# A nanobody against a Cellvibrionaceae pseudouridine synthase

Target, pseudouridine synthase from Cellvibrionaceae: MTAVLSILSAIETELKSTQLWSEQRPSDEALASSQPFCIDTLTLPQWIQFVLLERLKHMIKLDTPLPAQCGVAPMAEEYFKPTNDGQRLIALLNELDQVLSRQTTR

Starting nanobody, numbered sequentially along the chain: QVKLEESGGGLVQAGGSLRLSCAASGSTSSIDSMGWFRQAPGKEREFVADIDLGDGSTYYADSVKGRFTIYRDNYKNTVYLQMNSLKPEDTAVYYCNALIEFDLREYWGQGTQVTVSS

In silico complex, binder last:
């Protein structure tokens, strides 16, 4: 449990340090997109900040089962491919995916 | 889009039973899990039960273990919550929830009222 929270904190820090952290919350309409990763309304960093981080923290707070499969790192690899940056963020997302897969004990 | 339609709520005496149903429609092939949350007046929404649609694993809040059973039909698009030995503290609006694979999109039903009288 603390491992997931530590990774989420590191992701938040990385988004802030690379100027990918948004100061303005997207509209409720944008956040309710029916497209995978809200690709039609959000950038991937916005999705990470306002969907991924918030939802996982809330699930942990409520002691809800965490997802058994998480594949956000491949999306980040694709998002950053044109600029060839974001390597630290991608590494953190891979670490998150790995830790979540280990949380499937029941 | 996924739409969730709950049914089966109502009024029941303590010790009684109810079965809630949640039917999913729309783009249902990407649903990772479906489950139930509940919210009593003045309280935060709390987890009740969940079923993984891939492997069928079930999860329950401690407060309902042994009394509630979550299961799915053959189509994997409808889940049920069998609630037995109901107590007044089970009184709440029960919401169906669906979680989408990989990108964690959530869909919620409109809720169905369950009232357990003493």
């Amino acid at each position: 449990m603390t491992a997931v929270l530590s990774i989420l904190s590191a992701i938040e820090t990385e988004l802030k340090s690379t100027q990918l952290w948004s100061e303005q919350r997207p509209s409720d309409e944008a956040l309710a997109s029916s497209q995978p990763f809200c690709i039609d309304t959000l950038t991937l960093p916005q999705w990470i900040q306002f969907v991924l981080l918030e939802r996982l923290k809330h699930m942990i707070k409520l002691d809800t089962p965490l997802p058994a499969q998480c594949g956000v790192a491949p999306m980040a690899e694709e998002y950053f491919k044109p600029t060839n940056d974001g390597q630290r963020l991608i590494a953190l997302l891979n670490e998150l995916d790995q830790v979540l897969s280990r949380q499937t004990t029941r | 889009q996924v739409k969730l339609e709950e049914s089966g709520g109502g009024l029941v005496q303590a010790g009684g039973s109810l079965r809630l149903s949640c039917a999913a429609s729309g783009s249902t092939s990407s649903i990772d899990s479906m489950g139930w949350f509940r919210q009593a007046p003045g309280k935060e929404r709390e987890f009740v039960a969940d079923i993984d649609l891939g492997d069928g694993s079930t999860y329950y809040a401690d407060s309902v273990k042994g009394r509630f059973t979550i299961y799915r039909d053959n189509y994997k698009n409808t889940v049920y919550l069998q609630m037995n030995s109901l107590k007044p503290e089970d009184t709440a609006v029960y919401y169906c929830n669906a979680l989408i694979e990989f990108d964690l999109r959530e869909y919620w039903g409109q809720g169905t009222q369950v009232t357990v009288s003493s």

All complexes described here were modeled, and all binding outcomes are predictions from those models rather than measurements.

## 1. Glu106 to Lys

The starting design served as the first template and could not be placed reliably on the target, so its contacts were unknown. Mutating its CDR3 residue Glu106 to Lys reversed a charge and was predicted to impair binding. The mutant's placement was also uncertain, leaving no structural explanation.

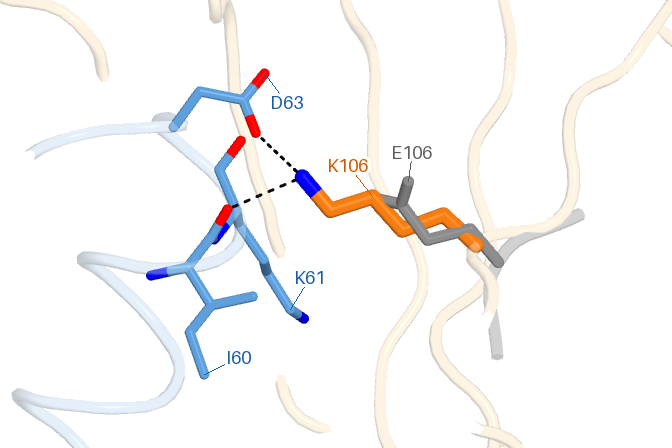
Glu106 to Lys near target Ile60, Lys61 and Asp63, with the template overlaid on the mutant's pose (old side chain gray, new orange, target residues blue). These views use one predicted model apiece and draw its polar contacts as dashes; some don't hold up in repeat predictions, and the text doesn't count them.

## 2. Thr58 to Tyr, Arg105 to Leu

Thr58 in CDR2 became aromatic, and Arg105 in CDR3 lost its charge; neither had known partners. Predicted affinity decreased, and again no dependable complex emerged.

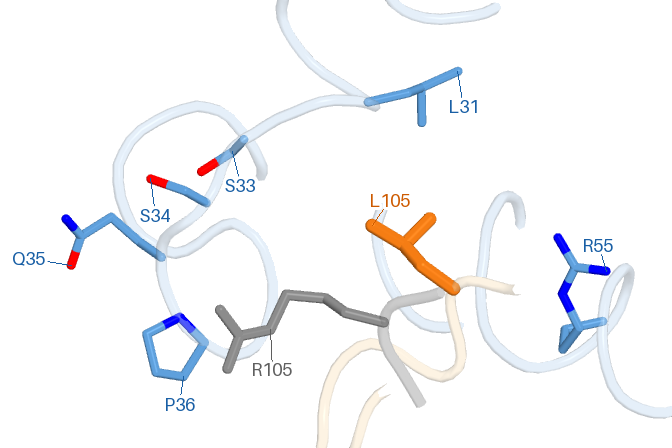
Arg105 to Leu, with target Ser34, Pro36 and Arg55.

## 3. Asp103 to Leu, Glu106 to Val

Two acidic CDR3 residues with undefined contacts became aliphatic. The mutant was expected to be a weaker binder. The added hydrophobicity did not settle its position on the target.

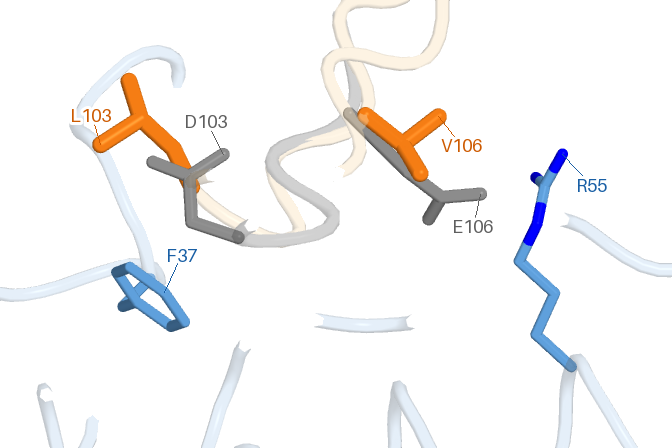
Asp103 to Leu and Glu106 to Val near target Phe37 and Arg55, with the template overlaid on the mutant's pose.

## 4. Leu104 to Tyr, Arg105 to Ile

These CDR3 neighbors, also without assigned partners, received a phenol ring and a branched hydrocarbon. The pair was predicted to be deleterious, though the docking remained too uncertain to say why.

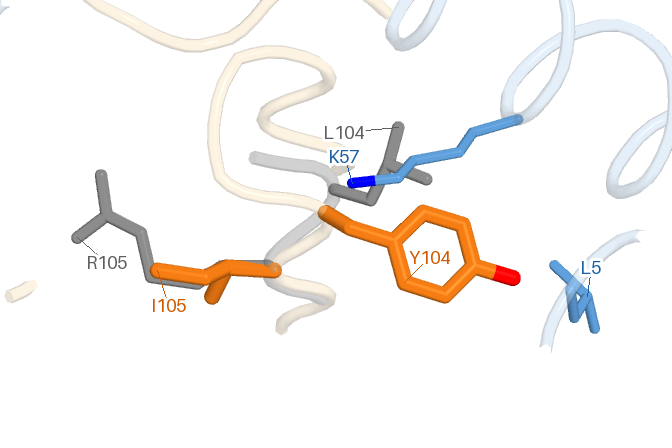
Leu104 to Tyr and Arg105 to Ile near target Leu5 and Lys57, with the template overlaid on the mutant's pose.

## 5. Leu104 to Gln, Arg105 to Ala

The same two residues became a polar amide and a small side chain. Predicted affinity decreased, still without a trustworthy interface, and the starting design remained the template.

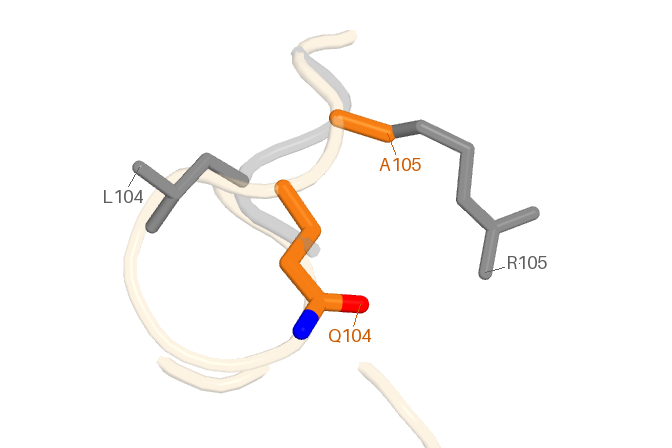
Leu104 to Gln and Arg105 to Ala, with the template overlaid on the mutant's pose and no target residue near enough to show.

## 6. Tyr59 to Met, Phe102 to Ser

Two aromatic residues of unknown role were replaced, one in CDR2 and one in CDR3. Predicted affinity increased greatly, and this mutant became the template.

The complex was now well defined. Binder Met59 lay against target Pro65 and Arg106, while Ser102 formed a main-chain hydrogen bond with the backbone of target Gly71. A smaller residue at 102 may have let the two backbones approach, but the mutations were not tested separately.

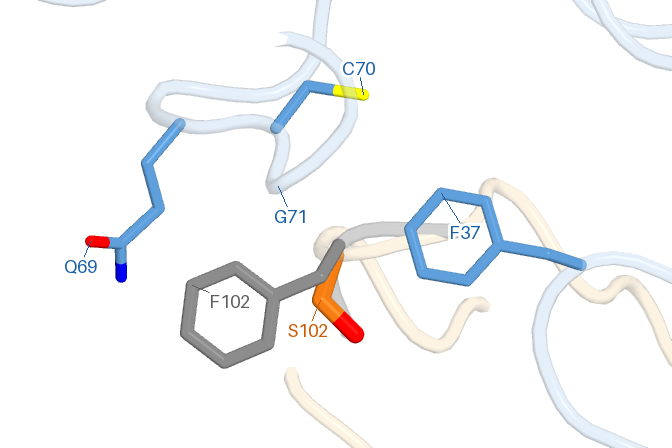
Phe102 to Ser, with target Phe37, Cys70 and Gly71.

## 7. Thr58 to Ile, Glu106 to Ser

Binder Thr58 only grazed target Arg106, and binder Glu106 rested against target Arg55. Replacing them with Ile and Ser was predicted to impair binding severely, and the defined binding mode disappeared. Removing an acid beside an arginine was a plausible cause, although Ile58 could have contributed.

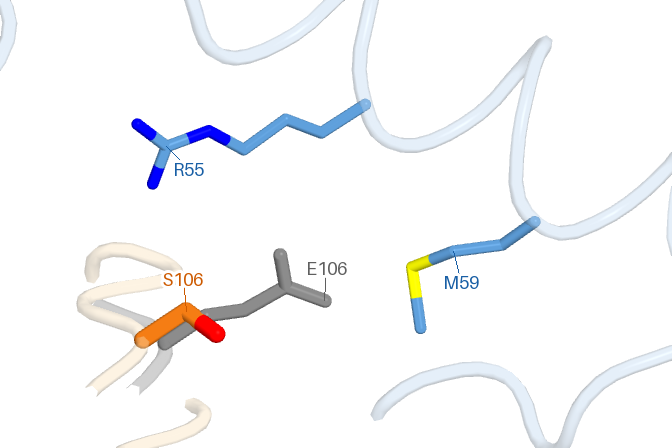
Glu106 to Ser, with target Arg55 and Met59.

## 8. Asp103 to Val, Arg105 to His

Binder Asp103 touched target Phe37 and hydrogen-bonded to its backbone. Binder Arg105 lay against target Pro36 and bonded to the backbone of Ser34. With Val and His in their places, the mutant was expected to be a much weaker binder and could no longer be docked reliably. Valine cannot make a side-chain hydrogen bond and histidine lacks arginine's reach, so both holds on this target loop may have failed.

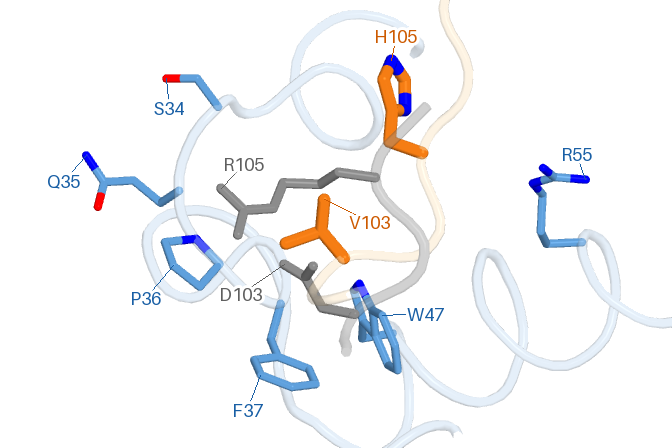
Asp103 to Val and Arg105 to His, with target Ser34, Pro36 and Phe37.

## 9. Ser57 to Thr, Ser102 to Thr

Each serine gained a methyl group: Ser57 contacted target Arg106, and Ser102 paired with the backbone of target Gly71. The combination was predicted to be neutral, so the template was retained. Both interactions survived, and Thr102 also touched target Phe37. A main-chain bond can evidently accommodate more than one side chain.

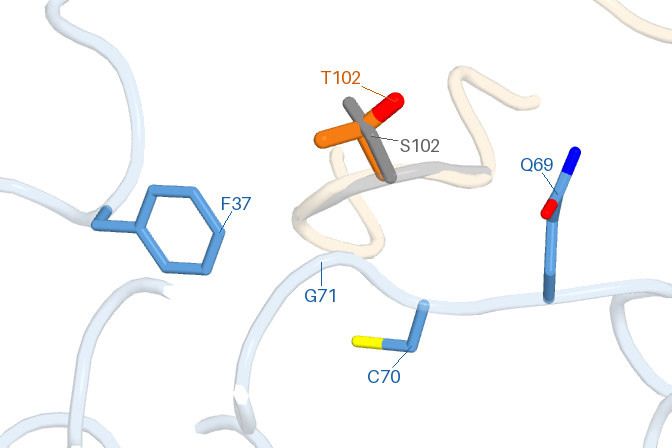
Ser102 to Thr, with target Phe37 and Gly71.

## 10. Leu99 to Ser

Leu99 in CDR3 made a nonpolar contact with target Met59. Shortening it to Ser was predicted to be deleterious. Ser99 found no stable partner, and binder Asp50 and Glu106 lost their packing against target Pro65 and Arg55, respectively. The leucine probably both covered the methionine and helped seat the surrounding interface.

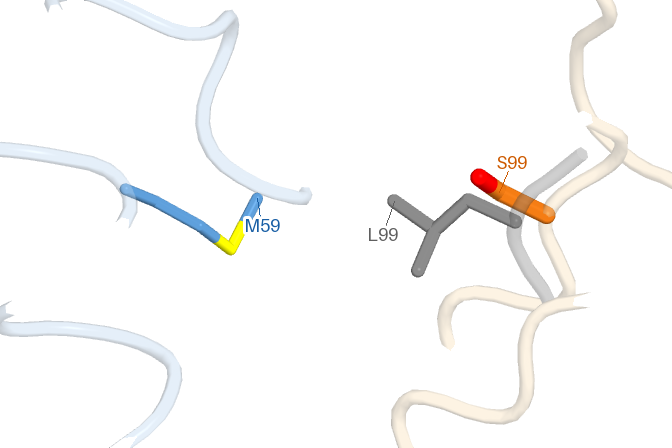
Leu99 to Ser, with target Met59.

## 11. Met59 to Tyr, Asp103 to Thr

Binder Met59, beside target Pro65 and Arg106, reverted to Tyr, while Asp103, bonded to the backbone of target Phe37, became Thr. Predicted affinity decreased sharply, and the placement became uncertain. Threonine may be a poor substitute for a carboxylate as a hydrogen-bond acceptor, but this mutant alone could not separate the two effects.

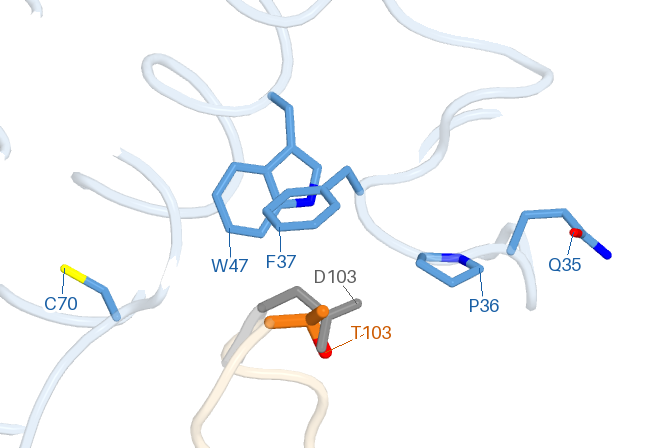
Asp103 to Thr, with target Pro36, Phe37 and Trp47.

## 12. Asp50 to Val, Leu99 to Val

Asp50 in CDR2 touched target Pro65 and formed a salt bridge with target Arg106; Leu99 met target Met59. Valine at both positions was predicted to be strongly deleterious, and no reliable complex remained. The likely costs were a lost ion pair and a shorter reach toward the methionine, in unknown proportions.

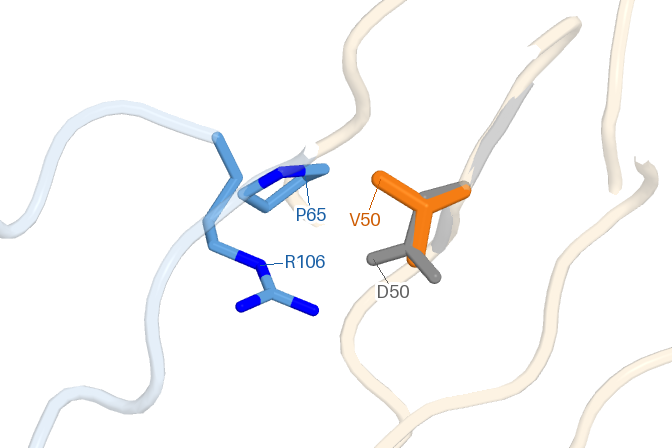
Asp50 to Val near target Pro65 and Arg106, with the mutant overlaid on the template's pose.

## 13. Glu101 to Trp

Glu101 in CDR3 touched target Pro67, hydrogen-bonded to the backbone of Ala68 and formed a salt bridge with target Arg106. Its mutation to Trp was predicted to improve binding, and the mutant became the template.

Trp101 lay against target Pro67 and Ala68, and binder Glu106 gained a salt bridge with target Arg55. An indole ring suits the nonpolar surface of proline and alanine. That packing, perhaps helped by the new ion pair, apparently outweighed the lost polar bonds.

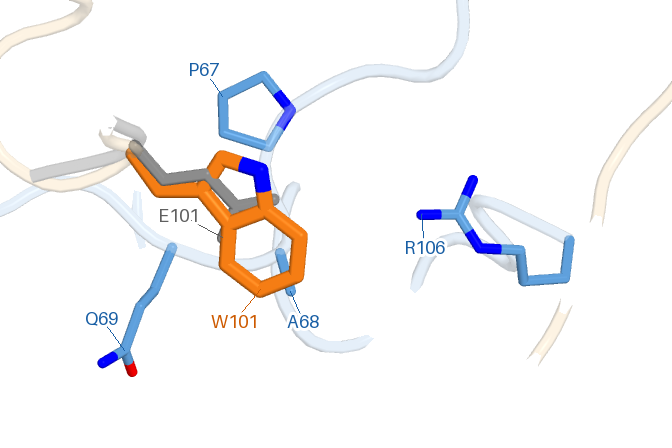
Glu101 to Trp, with target Pro67, Ala68 and Arg106.

## 14. Trp101 to Asp

The tryptophan covering target Pro67 and Ala68 was exchanged for a short acid. Predicted affinity decreased. Asp101 still touched Pro67 and restored the hydrogen bond to the Ala68 backbone. Since both Glu and Asp made that bond and both trailed Trp, broad nonpolar contact seemed more valuable here.

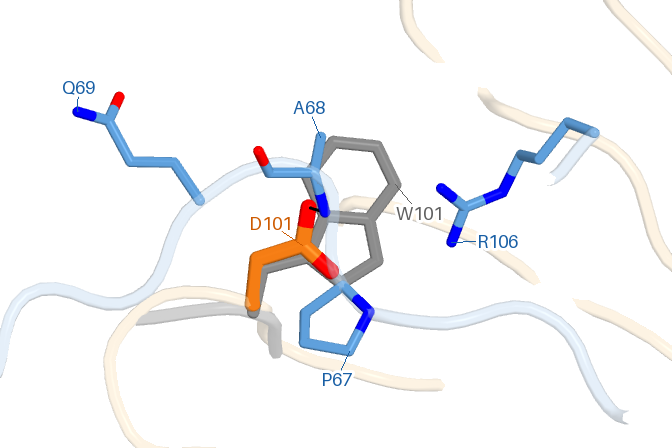
Trp101 to Asp, with target Pro67, Ala68 and Arg106.

## 15. Asp50 to Glu, Arg105 to Leu

Binder Asp50, which contacted target Pro65 and paired with Arg106, was lengthened to Glu. Binder Arg105, against target Pro36, became Leu. The result was expected to be a far weaker binder.

Glu50 kept the proline contact but lost the salt bridge despite its charge, and Leu105 merely brushed target Ser33 and Ser34. Binder Gln1 gained a hydrogen bond to target Ser34, but Ser57 and Leu99 lost their contacts with target Arg106 and Met59. Either mutation may have shifted the binder.

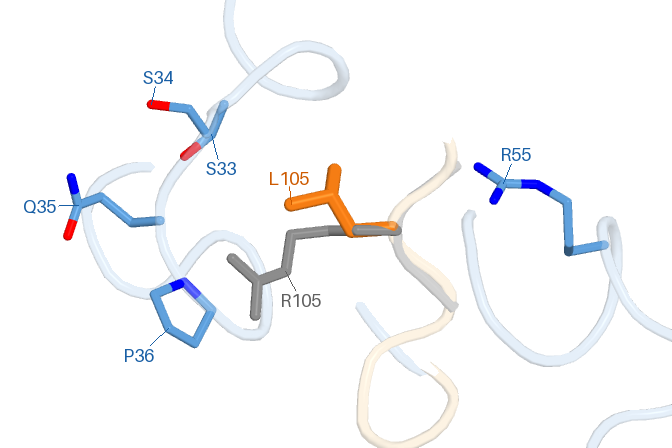
Arg105 to Leu, with target Ser33, Ser34 and Pro36.

## 16. Met59 to Tyr, Ser102 to Asp

Binder Met59, against target Pro65 and Arg106, was changed to Tyr, and Ser102, paired with the backbone of target Gly71, to Asp. Predicted affinity increased, making this mutant the template.

Tyr59 kept the Pro65 contact and hydrogen-bonded to target Arg102. Asp102 retained the main-chain bond, added a side-chain bond to the Gly71 backbone and touched target Phe37. Binder Ser57 lost contact with target Arg106. Either new hydrogen bond could explain the gain. The accommodation of Tyr59 also suggested that Thr103 had been the main liability in mutant 11, although the backgrounds differed.

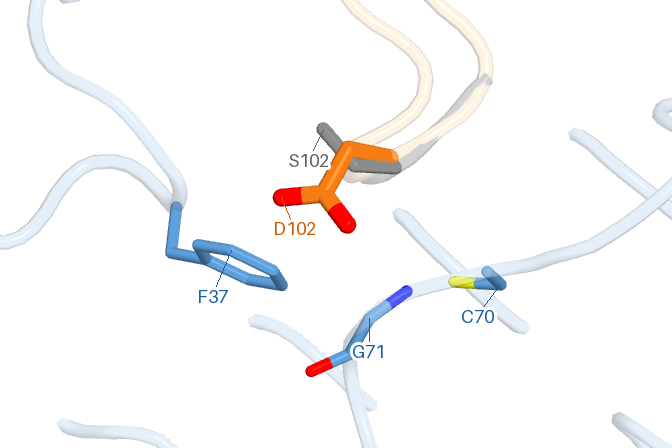
Ser102 to Asp, with target Phe37, Cys70 and Gly71.

## 17. Glu106 to Leu

Binder Glu106 lay along target Arg55 and formed a salt bridge with it. Leucine, similar in size but uncharged, was predicted to impair binding greatly, and the mutant had no dependable placement. Together with the earlier Ser substitution, this pointed to a need for the carboxylate.

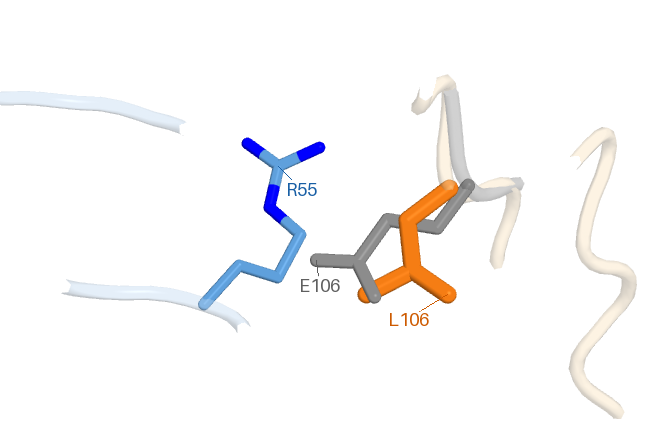
Glu106 to Leu near target Arg55, with the mutant overlaid on the template's pose.

## 18. Arg105 to Val

Binder Arg105 rested against target Pro36. Valine here was predicted to be strongly deleterious, and the complex again became ill defined. One packing contact hardly explained so large an effect; arginine's length or charge may also have supported the CDR3 conformation.

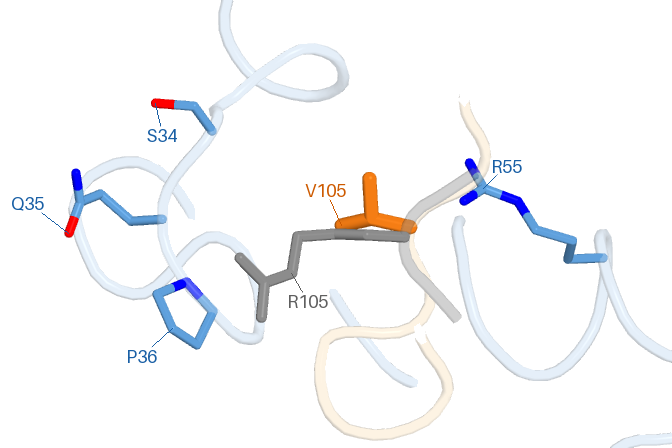
Arg105 to Val near target Ser34, Pro36 and Arg55, with the mutant overlaid on the template's pose.

## The resulting design

Mutant 16 was the best overall, with a well-defined modeled interface and a far higher predicted affinity than the starting design. Because position 59 had returned to Tyr, its only net mutations were Glu101 to Trp and Phe102 to Asp.

Final sequence: QVKLEESGGGLVQAGGSLRLSCAASGSTSSIDSMGWFRQAPGKEREFVADIDLGDGSTYYADSVKGRFTIYRDNYKNTVYLQMNSLKPEDTAVYYCNALIWDDLREYWGQGTQVTVSS

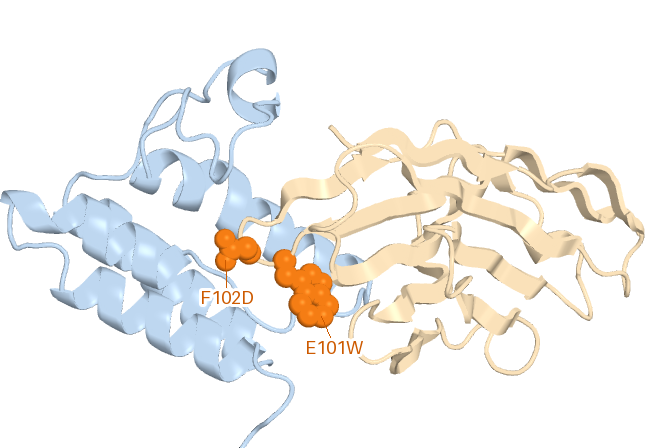
The final complex, with the target pale blue, the binder pale orange and the side chains that differ from the start as orange spheres.

## What the predictions favor

CDR3 carried most of the modeled interface. The predictions favor Leu99 against target Met59 and a large aromatic residue at 101 over target Pro67 and Ala68. Binder Leu104 sat among target Leu52, Arg55, Leu56 and Pro67, which suggests keeping it hydrophobic, although it was varied only in poorly defined double mutants.

Among polar positions, they favor a small residue at 102 (Ser, Thr or, in the best design, Asp) beside target Gly71, Asp103 at the backbone of target Phe37, Arg105 against target Pro36, and Glu106 paired with target Arg55. Outside CDR3, binder Asp50 and Tyr59 met target Pro65, with Tyr59 also bonding to target Arg102. The untested framework residues Phe37 and Phe47 lay against target Thr64.

The predictions argue against shortening Leu99, placing an acid at 101, removing the charge at 106 or replacing Arg105. Less firmly, since these changes came in pairs, they disfavor altering Asp50 or Asp103 and keeping Phe at 102. Added hydrophobic bulk was predicted to help over the target's Pro67 and Ala68, but not in place of the charged residues at 103, 105 and 106.